An exposed β-strand poses a double chemical problem: its backbone needs hydrogen-bond partners, and its side chains, some oily and some charged, need neighbours that repay the loss of water. Such a strand runs through our site on the target, an HTH lysR-type domain-containing protein from a Planctomycetaceae bacterium.

Target sequence: MPSRLQSPVITARAKVWLEANGEYVFGLGIGNILKAVDQEGSIKAAAEVVGKSYRHIWTRIKETERALGLSLVETTVGGHQPRRSELTREAQALVRKFDRLHRRVHQLVEKESSSMLRAIGDSRETTAP

Starting minibinder, 70 residues: MSLEARLYELARERLRKLLKKQGAPLTVVVEVFLRIGDRYYFFFFVFDENGNVRVYTAEYDDNGTLLRFQ

Predicted structure:
């Protein structure tokens, strides 16, 4: 290895998710799907926005509902009226709380990464001959 | 598969087995990855239903050797 030092590579990222009995049940991906459903009013339109098939999105939602034991999306079927899909109150709360947690974790990681880079710089200065 | 992705899966599996053994029914997991030069760090913050947190750390070198898990 060359004796000349280059700035160290520092990469920081974070992931946040929920587990039940050690298994993944809810995270950023399903959170984004639910937000798209809330914004678009249908699972089909949400699938287009997130760039996935309708069946993929529907399956992800149903798997998550089963894993949490909660209803997250309700779809109305009223004769001649178009289908509409809405988030339950539980899903709205979960999405809001998860978004807040995710944002705060990422802000913390960004802040601490910058602090670590400064600490490395300071240590190199104090060890100069 | 990148070294980072492979090491993540190894660290994640170690954690999963540990958490299943402890019987934690619902948790929030925050994983923070940090790479500094040739060192790969995975920090897992595991919050239980009571708000208690446990922190698990996995450290690997650039050959994929586990240096520490606690």
């Amino acid at each position: 290895m060359p004796s000349r030092l280059q700035s160290p590579v520092i990469t920081a990222r974070a992931k946040v998710w929920l587990e039940a009995n050690g298994e993944y049940v809810f995270g950023l991906g399903i959170g984004n799907i639910l937000k798209a459903v809330d914004q678009e009013g249908s699972i089909k339109a949400a699938a287009e926005v997130v760039g996935k098939s309708y069946r993929h999105i529907w399956t992800r939602i149903k798997e998550t509902e089963r894993a949490l034991g909660l209803s997250l999306v309700e779809t109305t079927v009223g004769g001649h009226q178009p289908r509409r899909s809405e988030l339950t109150r539980e899903a709205q709360a979960l999405v809001r709380k998860f978004d807040r947690l995710h944002r705060r974790v990422h802000q913390l990681v960004e802040k601490e990464s910058s602090s670590m880079l400064r600490a490395i710089g300071d240590s190199r200065e104090t060890t100069a001959p | 598969m990148s070294l980072e992705a492979r090491l993540y899966e190894l660290a994640r599996e170690r954690l999963r087995k540990l958490l299943k053994k402890q019987g934690a029914p619902l948790t929030v997991v925050v994983e923070v990855f940090l790479r500094i030069g040739d060192r790969y760090y995975f920090f897992f913050f595991v919050f239980d239903e009571n708000g208690n947190v446990r922190v698990y750390t996995a450290e690997y070198d650039d050959n994929g050797t586990l240096l520490r898990f606690q």

The binder's first strand pairs with the target's backbone from T11 to E19, while its first helix lies across the target's R13, K15, W17, E19 and E23. All structures and outcomes here are predictions from a structural model, plausible but unverified by measurement. Each round mutates the parent sequence, the best design so far, and is judged against it.

Round 1 makes F33W, and the variant should bind less tightly than the parent sequence. The binder's F33, on the first strand, rests against target T11 and shares a backbone hydrogen bond with target R13. Tryptophan may be too bulky here, but the model cannot place the variant reliably, so this is only an inference.

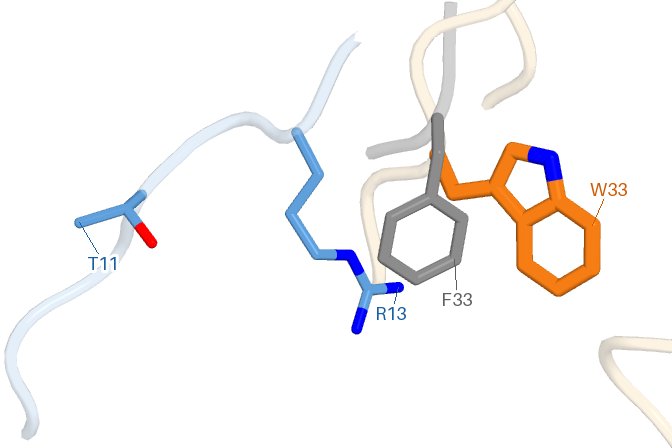
F33W beside target T11 and R13, with the old side chain gray, the new one orange and target residues blue. The close-ups each come from a single predicted structure, whose polar contacts are dashed; some don't hold up in repeat predictions, and the text doesn't count them.

Round 2 combines K20H and F44I, which our calculations indicate disfavor complex formation. In the binder, helix residue K20 forms a salt bridge with target E23, and F44 reaches from the second strand to target W17. Histidine is mostly uncharged and isoleucine has no ring, so either could be responsible. No dependable structure emerges to separate them.

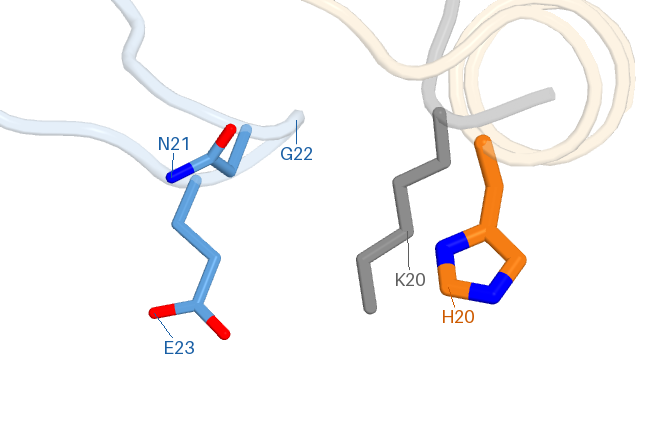
K20H near target N21, G22 and E23.

Round 3 tests F44M, for which the computed result is weaker binding. The new contacts are uncertain. Since methionine is also hydrophobic, the loss suggests that target W17 prefers a flat, rigid ring at this position.

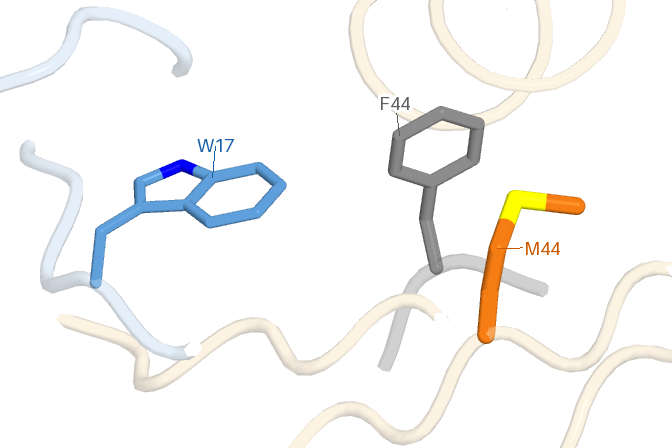
F44M beside target W17.

In round 4, V30S with F44E is predicted to hurt binding. The binder's V30 nestles against target V16 and V105, bridging a strand and a helix. Both mutations put polar groups where nonpolar ones sit, probably making it costlier to shed water, though the variant's geometry is unresolved.

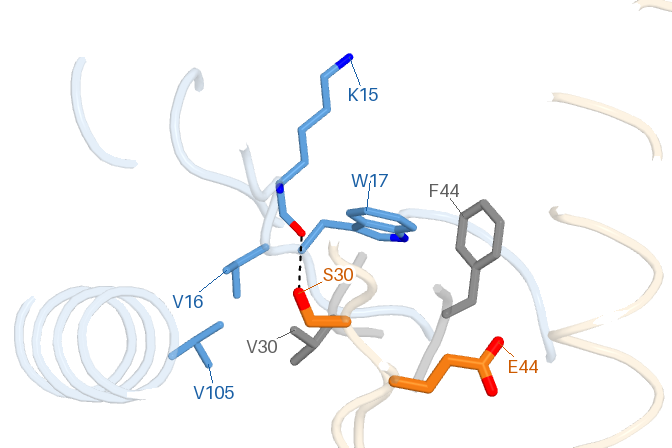
V30S and F44E with target K15, V16, W17 and V105.

Round 5 pairs R16L with L34Q, and this variant should bind less tightly. The binder's helix residue R16 offers a charge to target E23, which leucine cannot do, while its strand residue L34 lies against target A12 and M116. With no reliable model of the new complex, either loss could matter.

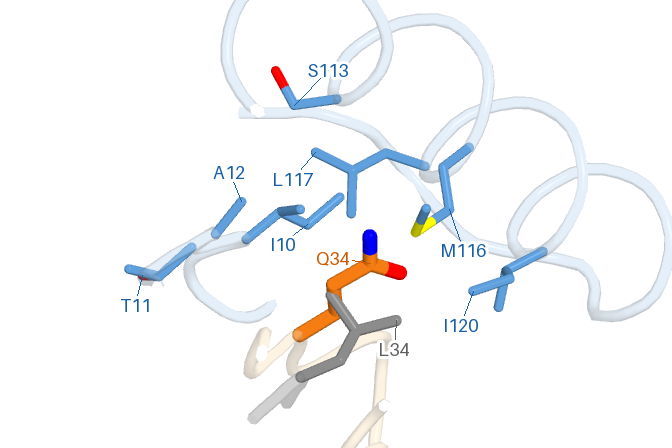
L34Q among target I10, A12, M116 and I120.

Round 6 takes L34Q alone, and our calculations indicate that it disfavors the complex. This mutation therefore suffices for a loss, whatever R16L does. The placement is again uncertain, but an amide seems a poor substitute for leucine beside the target's nonpolar A12 and M116.

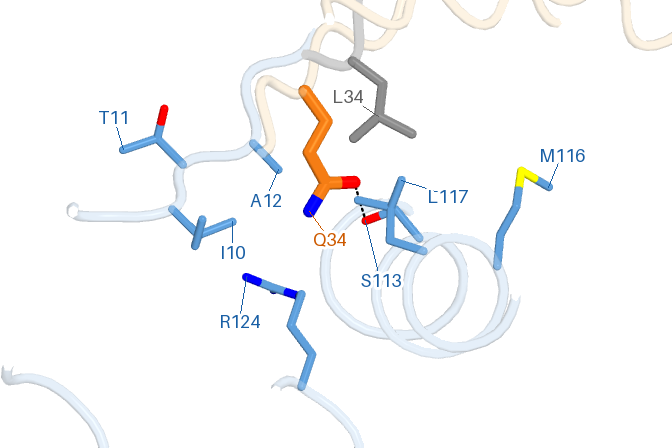
L34Q with target A12, S113, M116 and L117.

Round 7 brings E4Q and I36M, with weaker binding computed. Glutamine removes the charge that pairs the binder's helix residue E4 with target R13. The binder's I36, on the first strand, only grazes target V9, M116 and I120. The variant has no trustworthy structure, and the two effects cannot be separated.

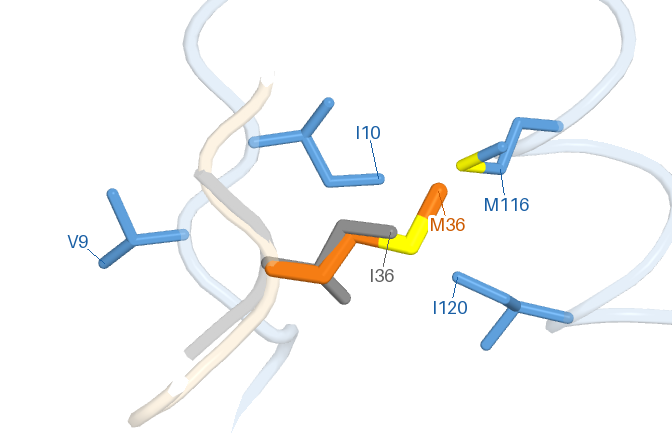
I36M, laid onto the earlier design's pose, near target V9, I10, M116 and I120.

In round 8, E4R is predicted to hurt binding. A positive side chain replaces the acidic partner of target R13. Repulsion in place of attraction is the natural reading, although the model does not settle where the arginine goes.

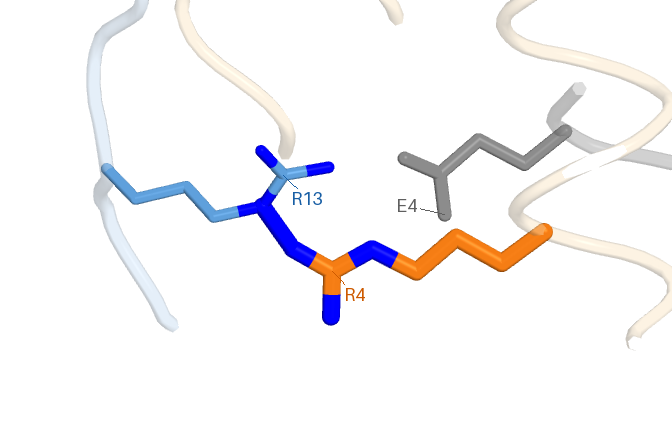
E4R beside target R13.

Round 9 introduces V30W and E31Y, and the variant should bind less tightly. The binder's E31 pairs with the backbone of target K15 and leans on target W17, while its V30 meets target V16 and V105. Two large rings may crowd the paired strands, but their contacts cannot be established.

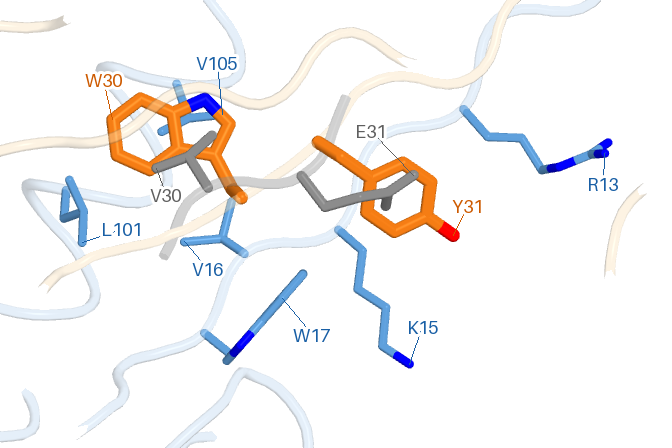
V30W and E31Y with target K15, V16, W17, L101 and V105.

Round 10 joins P25Y and F33Y, which by our calculations disfavor complex formation. The binder's loop residue P25 makes a backbone hydrogen bond with target N21. Losing proline may loosen that loop, and tyrosine at 33 adds a hydroxyl to the ring that meets target T11. The complex is too uncertain to test either idea.

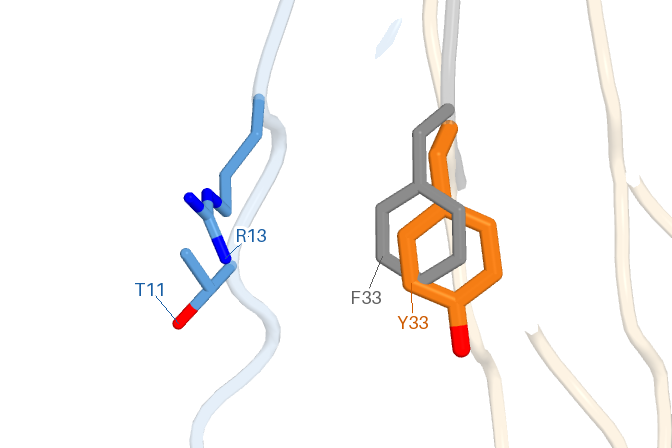
F33Y beside target T11 and R13.

Round 11 makes L26Y, and binding is computed to weaken. The binder's L26 sits in a loop and merely brushes target E19 and A20. The variant finds no convincing placement, and these slight contacts do not explain the result.

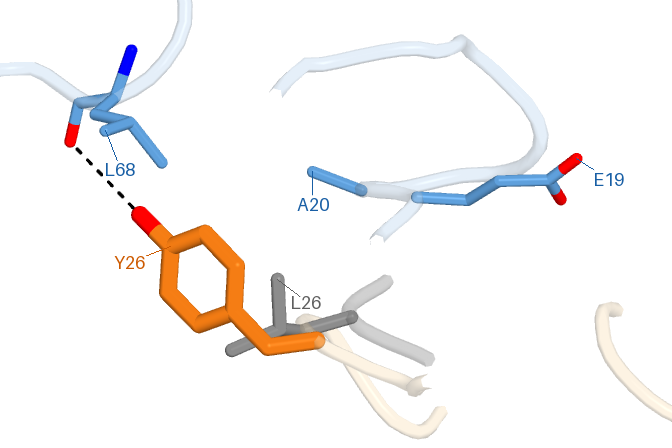
L26Y near target E19, A20 and L68.

In round 12, R35G is expected to hurt binding. The binder's R35 bonds to target T11 through its backbone, which glycine could also do in principle. Glycine's flexibility may instead fray the strand, though there is no firm structure to show it.

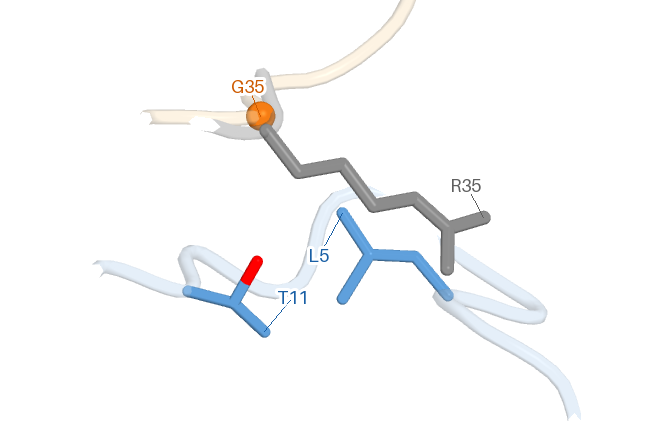
R35G near target L5 and T11.

Round 13 tests R12Y, and the variant should bind more tightly than the parent sequence. The binder's R12, on the first helix, lies against target W17 and forms a salt bridge with target E19. Tyrosine lies against both and hydrogen-bonds to that glutamate. A broad ring with a polar tip apparently more than repays the lost charge pair. R12Y is the first mutation carried forward.

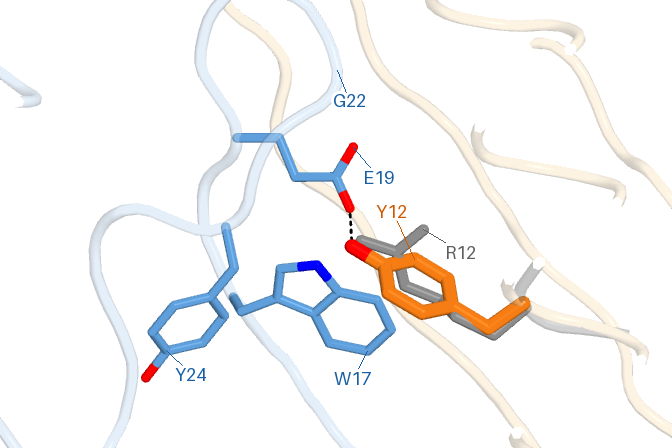
R12Y with target W17, E19, G22 and Y24.

Round 14 makes Y8E, which our calculations indicate favors complex formation. In the current parent, the binder's helix residue Y8 hardly reaches target K15 and W17. Glutamate forms salt bridges with target R13 and K15, which seems a better use of this basic patch, even though the binder's F33 loses its packing against target T11. Y8E joins the parent sequence.

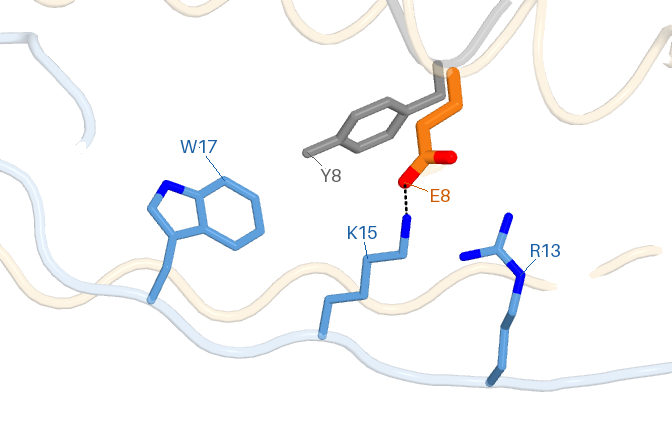
Y8E with target R13, K15 and W17.

Round 15 combines T27D and V30I, with tighter binding computed. The binder's D27 keeps the backbone bond to target E19, and its I30 still meets target V16 and V105. The bond from binder P25 to target N21 disappears. Isoleucine may fill the hydrophobic space more fully, but the contacts do not explain the gain or assign it to either mutation. Both are kept.

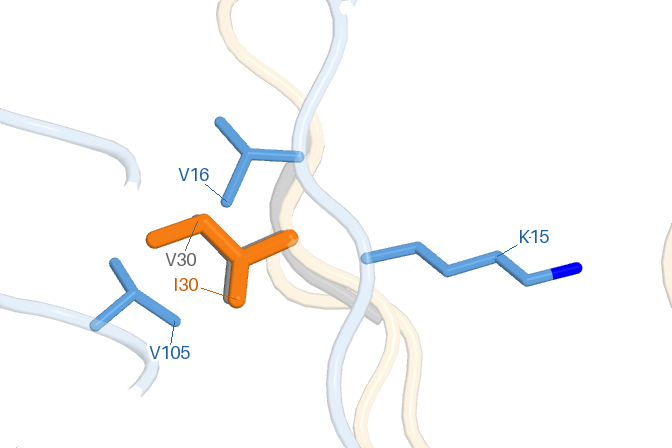
V30I with target K15, V16 and V105.

In round 16, E8R with E31I is predicted to hurt binding severely. In this parent, the binder's E8 pairs with target R13 and K15, and its E31 also pairs with that arginine. The variant, which cannot be placed reliably, removes both acids and adds a positive charge. Electrostatic mismatch is a likely cause, with each mutation's share unknown, and both are dropped.

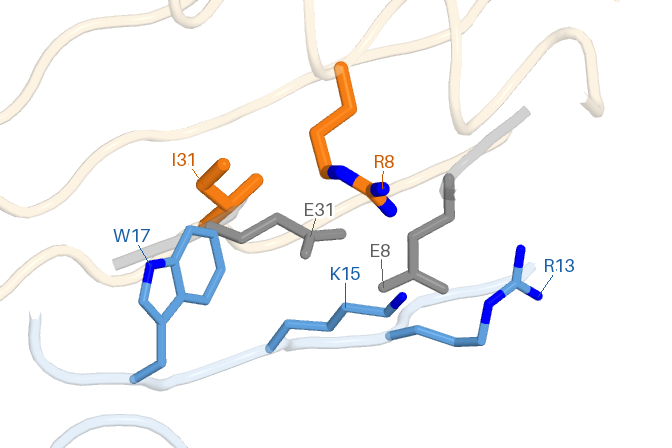
E8R and E31I with target R13, K15 and W17.

Round 17 makes K20R, and the variant should bind about as well as the parent sequence. The binder's lysine forms a salt bridge with target E23, whereas arginine only skims target G22. That bridge therefore appears to contribute little. The parent stays unchanged.

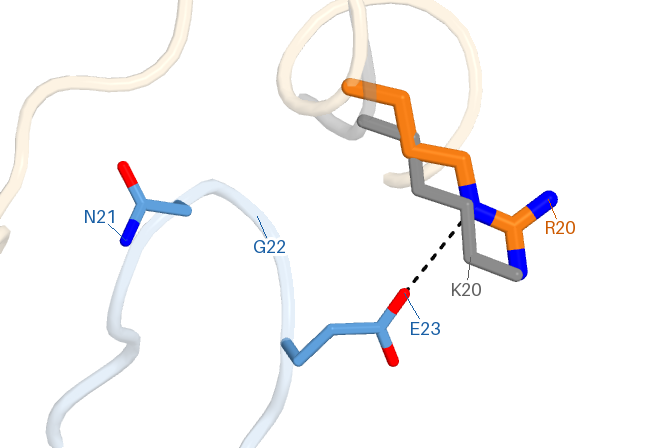
K20R near target N21, G22 and E23.

Round 18 tests Y12F, which our calculations indicate disfavors the complex. Phenylalanine retains the contact with target W17 but lacks the hydroxyl that bonds to target E19. Because the side chains differ only in that group, the hydrogen bond probably matters. Tyrosine stays.

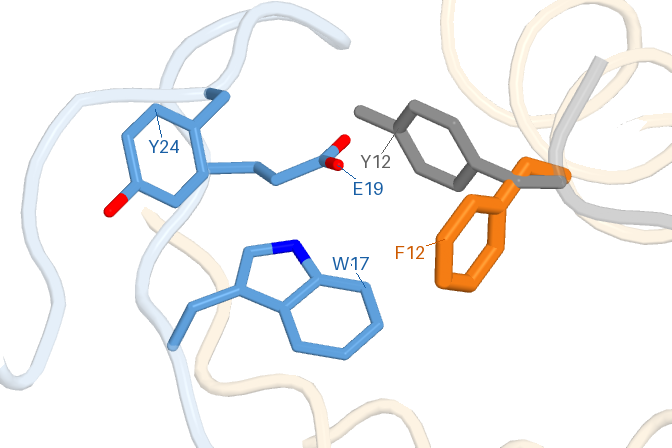
Y12F with target W17, E19 and Y24.

Round 19 pairs L19E with E31Q, and the computed result is tighter binding. The binder's Q31 keeps the backbone bond to target K15 and the contact with target W17, but gives up the salt bridge to target R13. On the binder's helix, L19 lightly touches target E19, N21 and G22, and its replacement puts a negative charge near the target's own E19. The bridge from binder K20 to target E23 also goes. These contacts do not account for the improvement, and neither mutation can claim it alone. Both are kept.

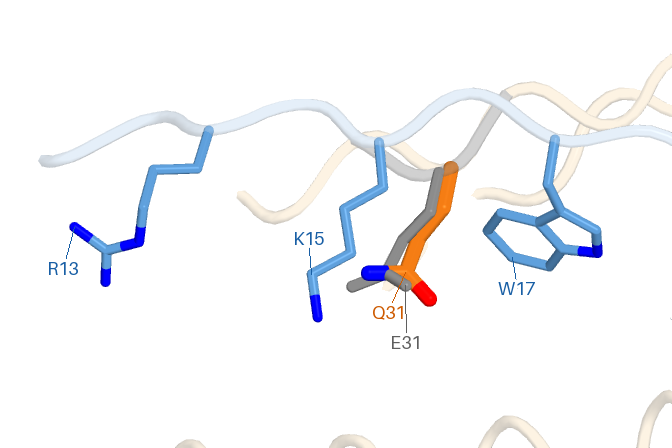
E31Q with target R13, K15 and W17.

The best design carries Y8E, R12Y, L19E, T27D, V30I and E31Q. It is predicted to bind far better than the starting design, and its interface is modelled with confidence.

Final sequence: MSLEARLEELAYERLRKLEKKQGAPLDVVIQVFLRIGDRYYFFFFVFDENGNVRVYTAEYDDNGTLLRFQ

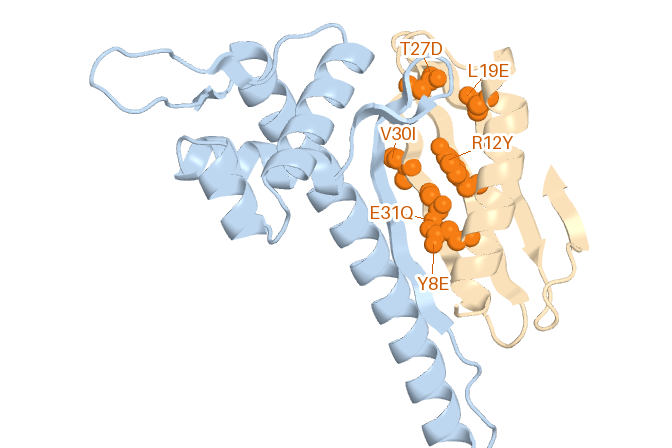
The final complex, with the target pale blue, the binder pale orange and the side chains that differ from the start as orange spheres.

For this target, the predictions favor a binder strand whose positions 27, 29, 31, 33 and 35 pair with the backbone of target E19, W17, K15, R13 and T11. They favor moderately sized hydrophobic side chains along it: valine at 28 against target L18, isoleucine or valine at 30 against target V16 and V105, phenylalanine at 33 and leucine at 34. Target W17 is best served by the binder's V29, Q31, F44 and Y12, with the tyrosine hydroxyl reaching target E19. Acids at binder positions 4 and 8 complement target R13 and K15, while salt bridges from positions 20 and 31 appear dispensable.

The predictions argue against positive charge facing that basic patch, replacing the ring at binder position 44, tryptophan at 33, tyrosine at 26, glutamine at 34 and glycine at 35. Serine and tryptophan at 30 also look unpromising, though each is seen only alongside another mutation.